The target is the C2 domain of human X-linked retinitis pigmentosa GTPase regulator-interacting protein 1.

Target sequence: GGRKAQEEEFRSESWEPQNELWIEITKCCGLRSRWLGTQPSPYAVYRFFTFSDHDTAIIPASNNPYFRDQARFPVLVTSDLDHYLRREALSIHVFDDEDLEPGSYLGRARVPLLPLAKNESIKGDF

Starting nanobody, numbered sequentially along the chain: QVQLVETGGGLVQPGGSLRLSCTASGFTFSLRSLNWVRQAPGKGLEWLSGITGSGGRTSYADSVKGRFTISRDNAKNTLYLQMNSLQPDDTAVYFCARIRPTPASISQYYVKYWGQGTQVTVSS

Predicted structure:
């Protein structure tokens, strides 16, 4: 197996009169391929609320990818959304396109979403 | 725009062979892993094989291991599936596909892009 070290930057914001959440996956650090002497080709995947899964571009041959991936999620403020934000975390997995083994990943982060239920943004390393 | 176009299907007798091709556009072919999947009548999708962008690593489902061979020619932006010892149970529409793990269960796959498919029928 490989060693895992990662740093993922996450950011969100919303607008009036229609709420829109933005999620940015900026970068990871310290990713390691399962195969000695090689670099992984990482990409990140997450699912937010009821939207389809989102994945970043694949960054070929990099231990410290700069994804700078932005996605927008237009939402209505409903009890379902509020309940989701208060109870769930965003799980972000980083996979290696050079690794065909099912269930393997380079790294994982969980981002509690509660600040968004309080109309606050989230930014940081997770 | 990503496009994947499968060709090479047809009618073949049990024990026969076919070679499927998939031409690709809209992405840098050599940087992407690719896969073959199939769908038999009345059944869900079945993953068959995958190959890394460079072609250096391959993987196969147990149902086709030893009979099917995945390969790619990055100069021609073409993915291949050589199918030998075909049996009636191999009858299906075959797709080349870009897949990825799902966030809910990372051991399961989601088909991100696929073509219209090519029909393979194995029958006497």
């Amino acid at each position: 197996g490989g060693r895992k070290a990662q740093e993922e930057e996450f950011r969100s914001e919303s607008w009036e009169p229609q709420n829109e959440l933005w999620i940015e996956i900026t970068k990871c650090c310290g990713l390691r391929s399962r195969w000695l002497g090689t670099q992984p080709s990482p990409y990140a995947v997450y699912r937010f609320f009821t939207f389809s899964d989102h994945d970043t571009a694949i960054i070929p041959a990099s231990n410290n990818p700069y994804f700078r991936d932005q996605a927008r999620f237009p939402v209505l403020v409903t009890s379902d959304l509020d309940h989701y934000l208060r109870r769930e975390a965003l799980s972000i997995h980083v996979f290696d396109d050079e690794d065909l083994e099912p269930g393997s990943y380079l790294g994982r982060a969980r981002v509690p979403l509660l600040p968004l239920a309080k109309n606050e943004s989230i930014k940081g390393d997770f | 725009q990503v496009q994947l176009v499968e060709t090479g299907g047809g009618l073949v007798q049990p024990g026969g062979s076919l070679r499927l091709s998939c031409t690709a556009s809209g992405f840098t072919f050599s940087l992407r892993s690719l896969n073959w999947v199939r769908q038999a009548p009345g059944k869900g999708l079945e993953w068959l094989s995958g190959i890394t962008g460079s072609g250096g690593r391959t993987s196969y489902a147990d149902s086709v291991k030893g009979r099917f061979t995945i390969s790619r020619d990055n100069a021609k932006n073409t993915l291949y599936l050589q199918m030998n010892s075909l049996q009636p149970d191999d009858t299906a529409v075959y797709f080349c596909a870009r897949i990825r793990p799902t966030p809910a269960s990372i051991s399961q796959y989601y088909v991100k892009y696929w073509g219209q498919g090519t029909q393979v029928t194995v029958s006497s």

All structures and binding outcomes here are computed predictions, not laboratory measurements.

## Variant 1: R100V

With R100V, predicted affinity for the target increases. In the binder's CDR3, Arg100 lies against target Tyr43 and Val45 and forms salt bridges with Asp53 and Asp55. Valine keeps only the Val45 contact. A compact nonpolar side chain may suit this hydrophobic strand surface well enough to outweigh the lost charge pairs. This variant becomes the parent, the design on which the next mutation is made.

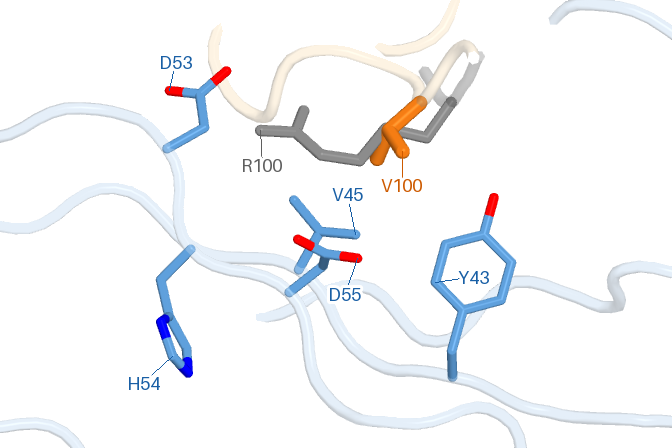
R100V, with the old side chain in gray, the new one in orange, and target Tyr43, Val45, Asp53 and Asp55 in blue. The close-ups each come from a single predicted structure, whose polar contacts are dashed; the discussion ignores those that don't recur across predictions.

## Variant 2: T52W+P103H

The T52W+P103H binder is predicted to bind far more weakly than the parent. In the parent, CDR2 Thr52 touches target Glu98 and Leu100, while CDR3 Pro103 rests on target Val45, Tyr46, Arg47 and Asp53. The variant cannot be placed reliably on the target, so its contacts are unknown. Crowding by the larger rings is plausible, but this variant cannot separate their effects. Both mutations are dropped.

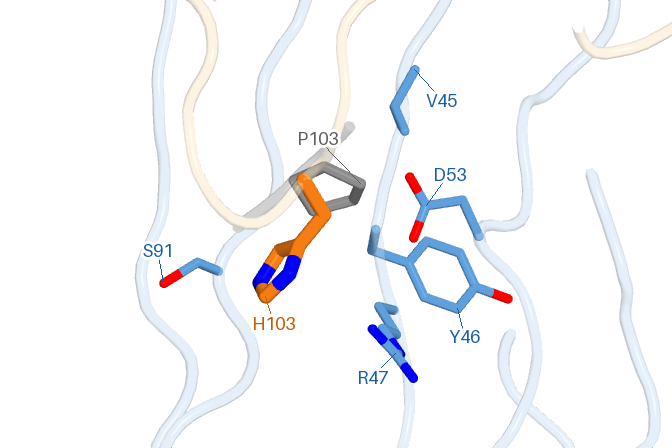
P103H, shown with target Val45, Tyr46, Arg47, Asp53 and Ser91.

## Variant 3: P103M

By the model's reckoning, P103M gives about as good a binder as the parent. Methionine keeps proline's contacts, reaches target Ser91 and His93, and hydrogen bonds through its backbone to target Asp53. Binder Ile106 also gains a backbone hydrogen bond with target Gly103. The added contacts bring no clear benefit, and Pro103 stays.

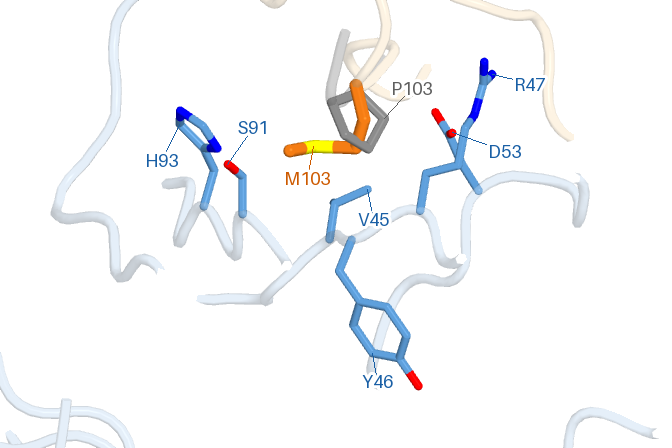
P103M among target Val45, Tyr46, Arg47, Asp53, Ser91 and His93.

## Variant 4: Y110N

Upon Y110N, the complex is predicted to form more readily. CDR3 Tyr110 leans on target Asp53, whereas asparagine hydrogen bonds to it. Hydrogen bonds also appear from binder Ser54 to target Glu98 and between the backbones of binder Ile106 and target Gly103. This acidic loop may prefer a polar neighbor to an aromatic ring. The variant becomes the parent.

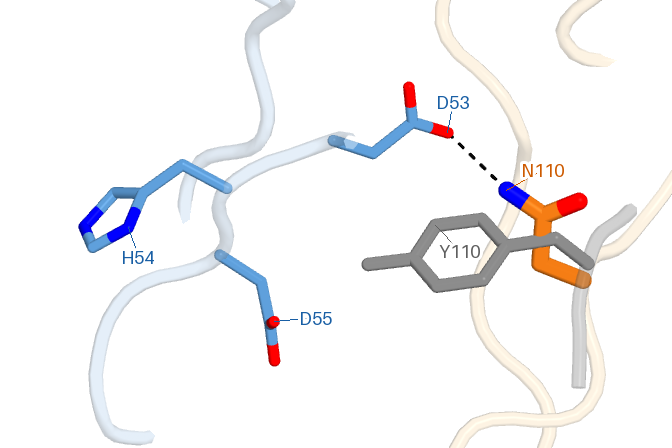
Y110N beside target Asp53, His54 and Asp55.

## Variant 5: R57I

R57I is expected to leave the binder about as potent as the parent. Arg57 in CDR2 lies against target Trp35 and holds target Glu98 through a salt bridge and a hydrogen bond to its backbone. Isoleucine gives up both links, keeps Trp35 and adds target Leu100, so nonpolar contact may make up the difference. Arg57 is retained.

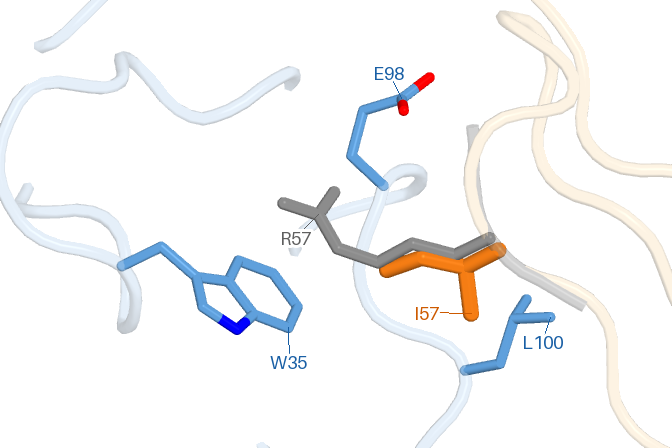
R57I with target Trp35, Glu98 and Leu100.

## Variant 6: P101K

P101K impairs predicted binding. CDR3 Pro101 sits against the rings of target Tyr43 and Phe95. Lysine still touches Phe95 and makes hydrogen bonds to target Tyr43, Asp99, Glu101 and Ser104. Among other shifts, however, binder Arg98 loses its salt bridge to target Asp97, and binder Ser54 its bond to target Glu98. Proline's rigidity may hold the loop in a shape worth more than the new bonds. The parent is unchanged.

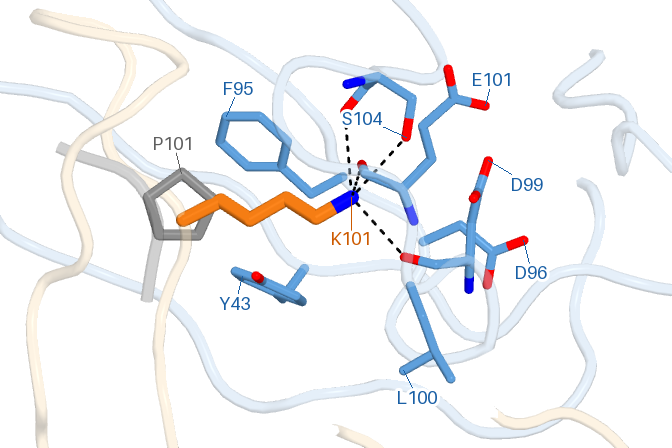
P101K with target Tyr43, Phe95, Asp99, Glu101 and Ser104.

## Variant 7: T102S

With T102S, computed affinity stays about where it is. CDR3 Thr102 hydrogen bonds to target Arg47 and Asp53, which serine only grazes. Binder Ser54 and Arg57 also lose hydrogen bonds to target Glu98. These polar links appear to add little overall, and the parent keeps Thr102.

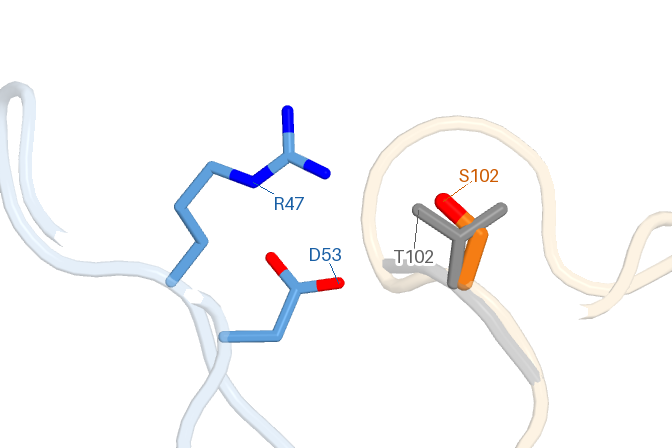
T102S near target Arg47 and Asp53.

## Variant 8: L31E+N110R

The L31E+N110R binder is predicted to bind more strongly than the parent. In CDR1, Glu31 touches target Pro60 just as leucine does. In CDR3, Arg110 lies against target Asp53 without asparagine's hydrogen bond. Binder Val100 loses contact with target Val45, and binder Thr102 its bond to target Arg47. These contacts do not explain the gain, and this variant alone cannot assign it to either mutation. Both are carried forward.

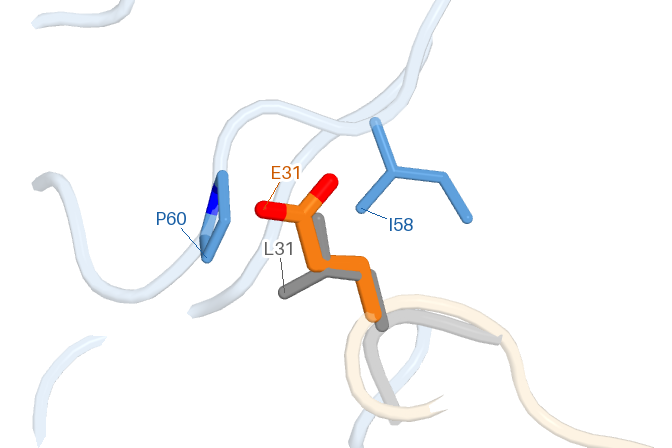
L31E next to target Ile58 and Pro60.

## Variant 9: T52L

By the model's reckoning, the T52L variant is a weaker binder than the parent. Leucine touches target Glu98 and Leu100 as threonine does, but binder Arg57 loses its salbridge to Glu98, while binder Thr102 gains a hydrogen bond to target Asp53. A larger, wholly nonpolar side chain may disturb the fit of CDR2 against the Glu98 loop. Thr52 stays.

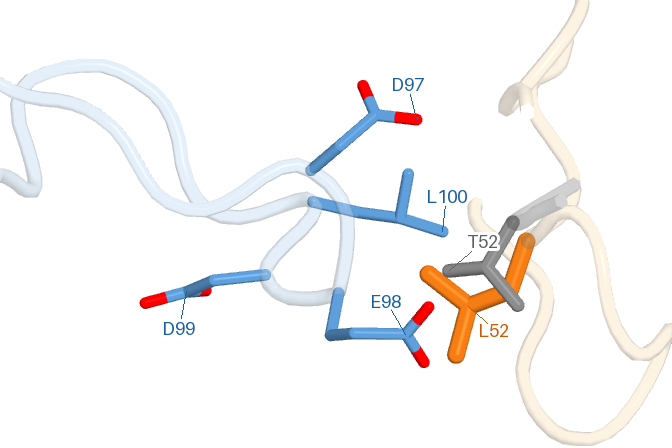
T52L with target Asp97, Glu98, Asp99 and Leu100.

## Variant 10: E31L

Upon E31L, the modelled complex forms less readily. Either side chain touches target Pro60, but with leucine the neighboring binder Arg32 loses contact with target Ile58. Because this reversion leaves Arg110 in place, it shows that Glu31 contributes in its own right, perhaps by helping to position Arg32. The parent keeps Glu31.

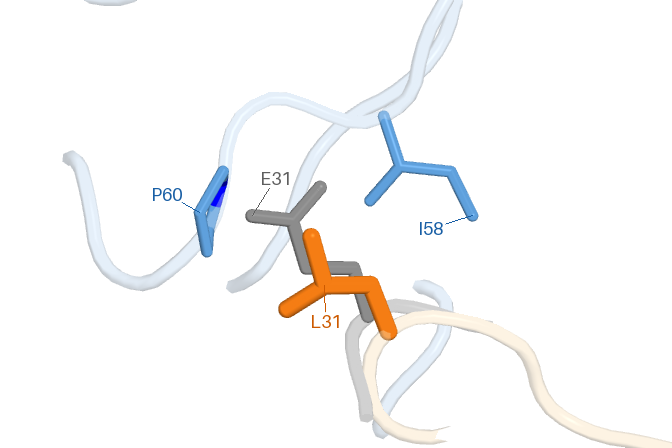
E31L next to target Ile58 and Pro60.

## Variant 11: R57H

R57H is predicted to leave potency roughly equal to the parent's. Histidine stays against target Trp35 but lacks arginine's links to target Glu98. Binder Thr52 picks up a hydrogen bond to Glu98, and binder Tyr109 leaves target Pro102. The salt bridge again looks dispensable, but the mutation is not adopted.

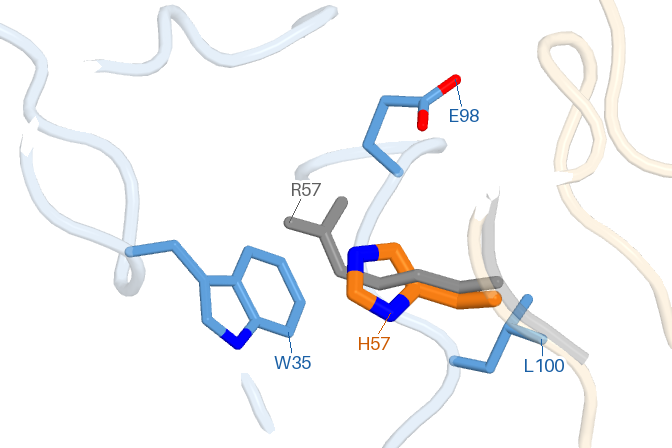
R57H with target Trp35, Glu98 and Leu100.

## Variant 12: P103A

P103A slightly improves predicted binding. Alanine still touches target Tyr46 and Arg47, loses Val45, and trades packing against Asp53 for a backbone hydrogen bond to it. Unlike proline, alanine has a backbone NH to donate. Methionine makes the same bond without a gain, so the small side chain may also matter. This variant becomes the parent.

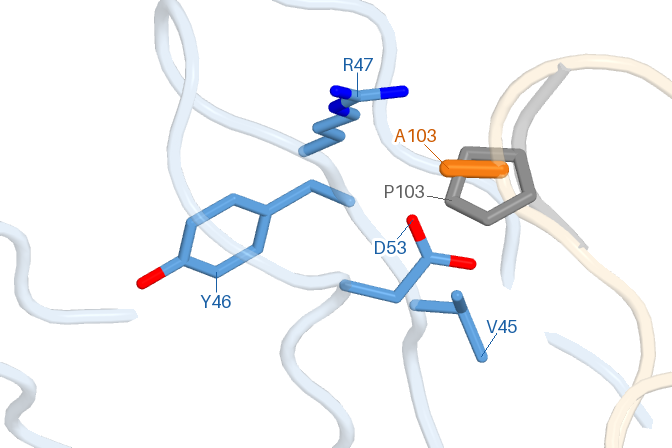
P103A among target Val45, Tyr46, Arg47 and Asp53.

## Variant 13: R57M

With R57M, affinity is expected to stay about level. Methionine lies against target Trp35, Asp99 and Leu100. Arginine's links to target Glu98 disappear, but binder Thr52, Gly53 and Ser54 make new hydrogen bonds to that residue, which may compensate. Binder Tyr109 loses contact with target Pro102. The parent keeps Arg57.

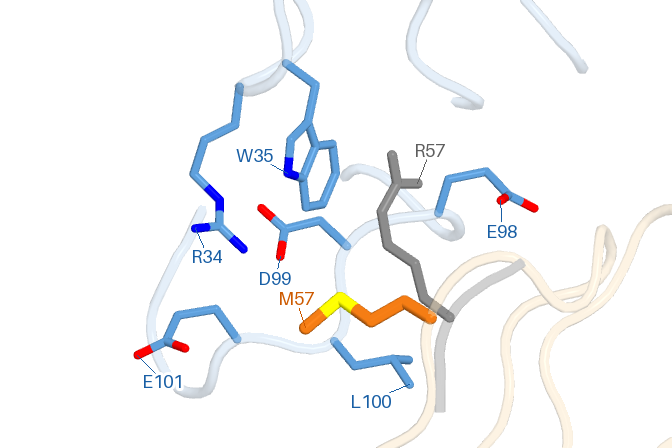
R57M with target Trp35, Glu98, Asp99 and Leu100.

## Variant 14: K112R

The K112R binder is computed to bind about as strongly as the parent. At this CDR3 position, lysine and arginine both touch target Asp55 and form a salt bridge with it. Either positive group seems to serve, and Lys112 stays.

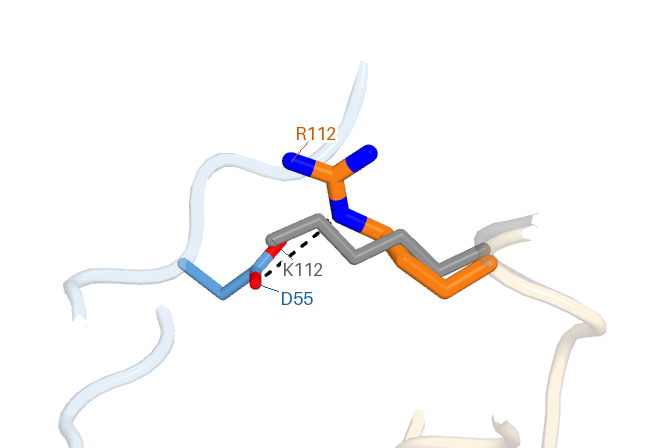
K112R beside target Asp55.

## Variant 15: R110E

By the model's reckoning, the R110E variant binds about as well as the parent. In the current parent, Arg110 forms salt bridges with target Asp53 and Asp55. Glutamate instead puts a negative charge near Asp53, and binder Ser54 loses its bond to target Glu98. The contacts do not explain this tolerance, which suggests that positive charge at 110 is not essential. Arg110 is retained.

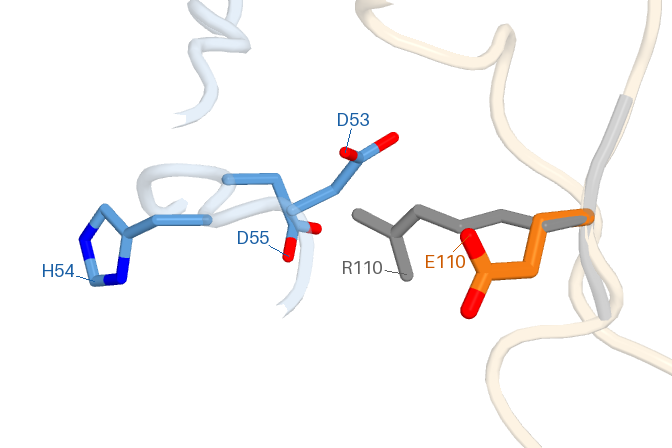
R110E beside target Asp53, His54 and Asp55.

## Variant 16: I106Y

Upon I106Y, the complex is predicted to form less readily. CDR3 Ile106 nestles against target His93, Phe95, Gly103 and Tyr105. Tyrosine loses His93 and keeps the rest. This largely aromatic patch may fit a branched aliphatic side chain better than a long, flat ring. The mutation is dropped.

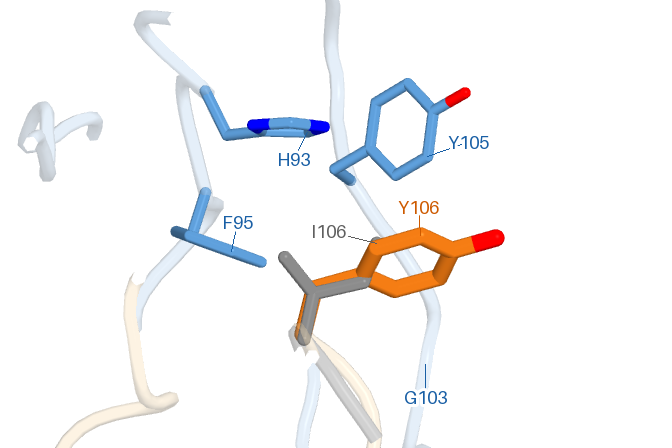
I106Y among target His93, Phe95, Gly103 and Tyr105.

## Variant 17: Y109F

Y109F is expected to leave the binder about equally potent. CDR3 Tyr109 rests on target Pro102, whereas phenylalanine makes no consistent contact with the target. Binder Ile106 gains a backbone bond with target Gly103, and binder Ser54 loses its bond to target Glu98. The Pro102 contact appears to matter little, and the parent is unchanged.

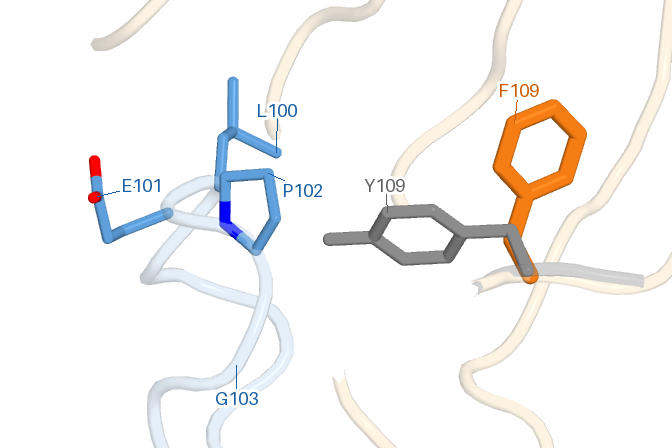
Y109F near target Leu100, Glu101, Pro102 and Gly103.

## Variant 18: A103H

A103H weakens predicted binding. Histidine keeps alanine's contacts with target Tyr46 and Arg47 and its backbone bond to Asp53, while binder Ile106 gains a backbone bond with target Gly103. The contacts do not account for the loss. Since flexible methionine is tolerated here, the bulky, polar ring is a likelier cause than size alone. Ala103 stays.

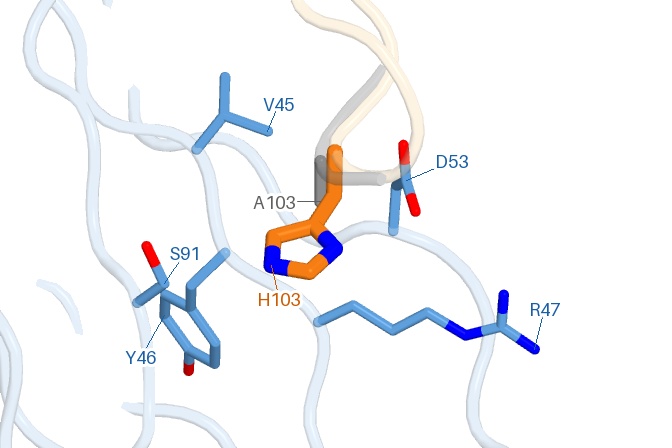
A103H among target Val45, Tyr46, Arg47, Asp53 and Ser91.

## Resulting design

The best design is variant 12, which carries L31E+R100V+P103A+Y110R relative to the start. It is predicted to bind far better than the starting nanobody, and its interface is modelled with confidence.

Final sequence: QVQLVETGGGLVQPGGSLRLSCTASGFTFSERSLNWVRQAPGKGLEWLSGITGSGGRTSYADSVKGRFTISRDNAKNTLYLQMNSLQPDDTAVYFCARIVPTAASISQYRVKYWGQGTQVTVSS

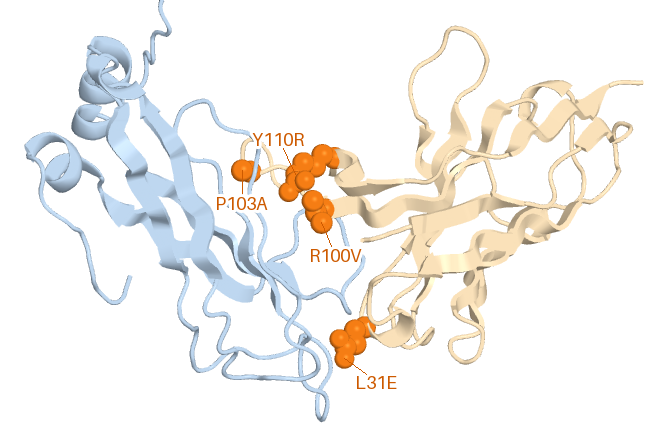
The final complex, with the target in pale blue, the binder in pale orange, and side chains that differ from the start as orange spheres.

## What the target wants from a binder

The predictions favor compact, nonpolar CDR3 side chains over the target's strands and adjoining loops. Binder Val100 meets target Tyr43, binder Pro101 spans target Tyr43 and Phe95, and binder Ile106 covers the patch around target His93, Phe95 and Tyr105. At binder position 103, alanine has a slight edge, pairing a small side chain with a backbone bond to target Asp53. Outside CDR3, the predictions favor glutamate over leucine at 31, beside target Pro60, and a small threonine at 52, against target Glu98 and Leu100. Binder Ser33 and Arg98 engage target Asp97, but no variant tests them.

Charge pairing matters less than the target's acidic loops would suggest. Binder position 57 accepts arginine, isoleucine, histidine or methionine, all of which touch target Trp35. Position 110 fares better with asparagine than tyrosine and about equally with arginine or glutamate. Conservative swaps at 102, 109 and 112 change little.

The predictions disfavor leucine at binder position 52, arginine at 100, lysine at 101, histidine at 103 and tyrosine at 106, and especially Trp52 combined with His103. Side chains that fit the surface appear to count for more than extra hydrogen bonds or salt bridges.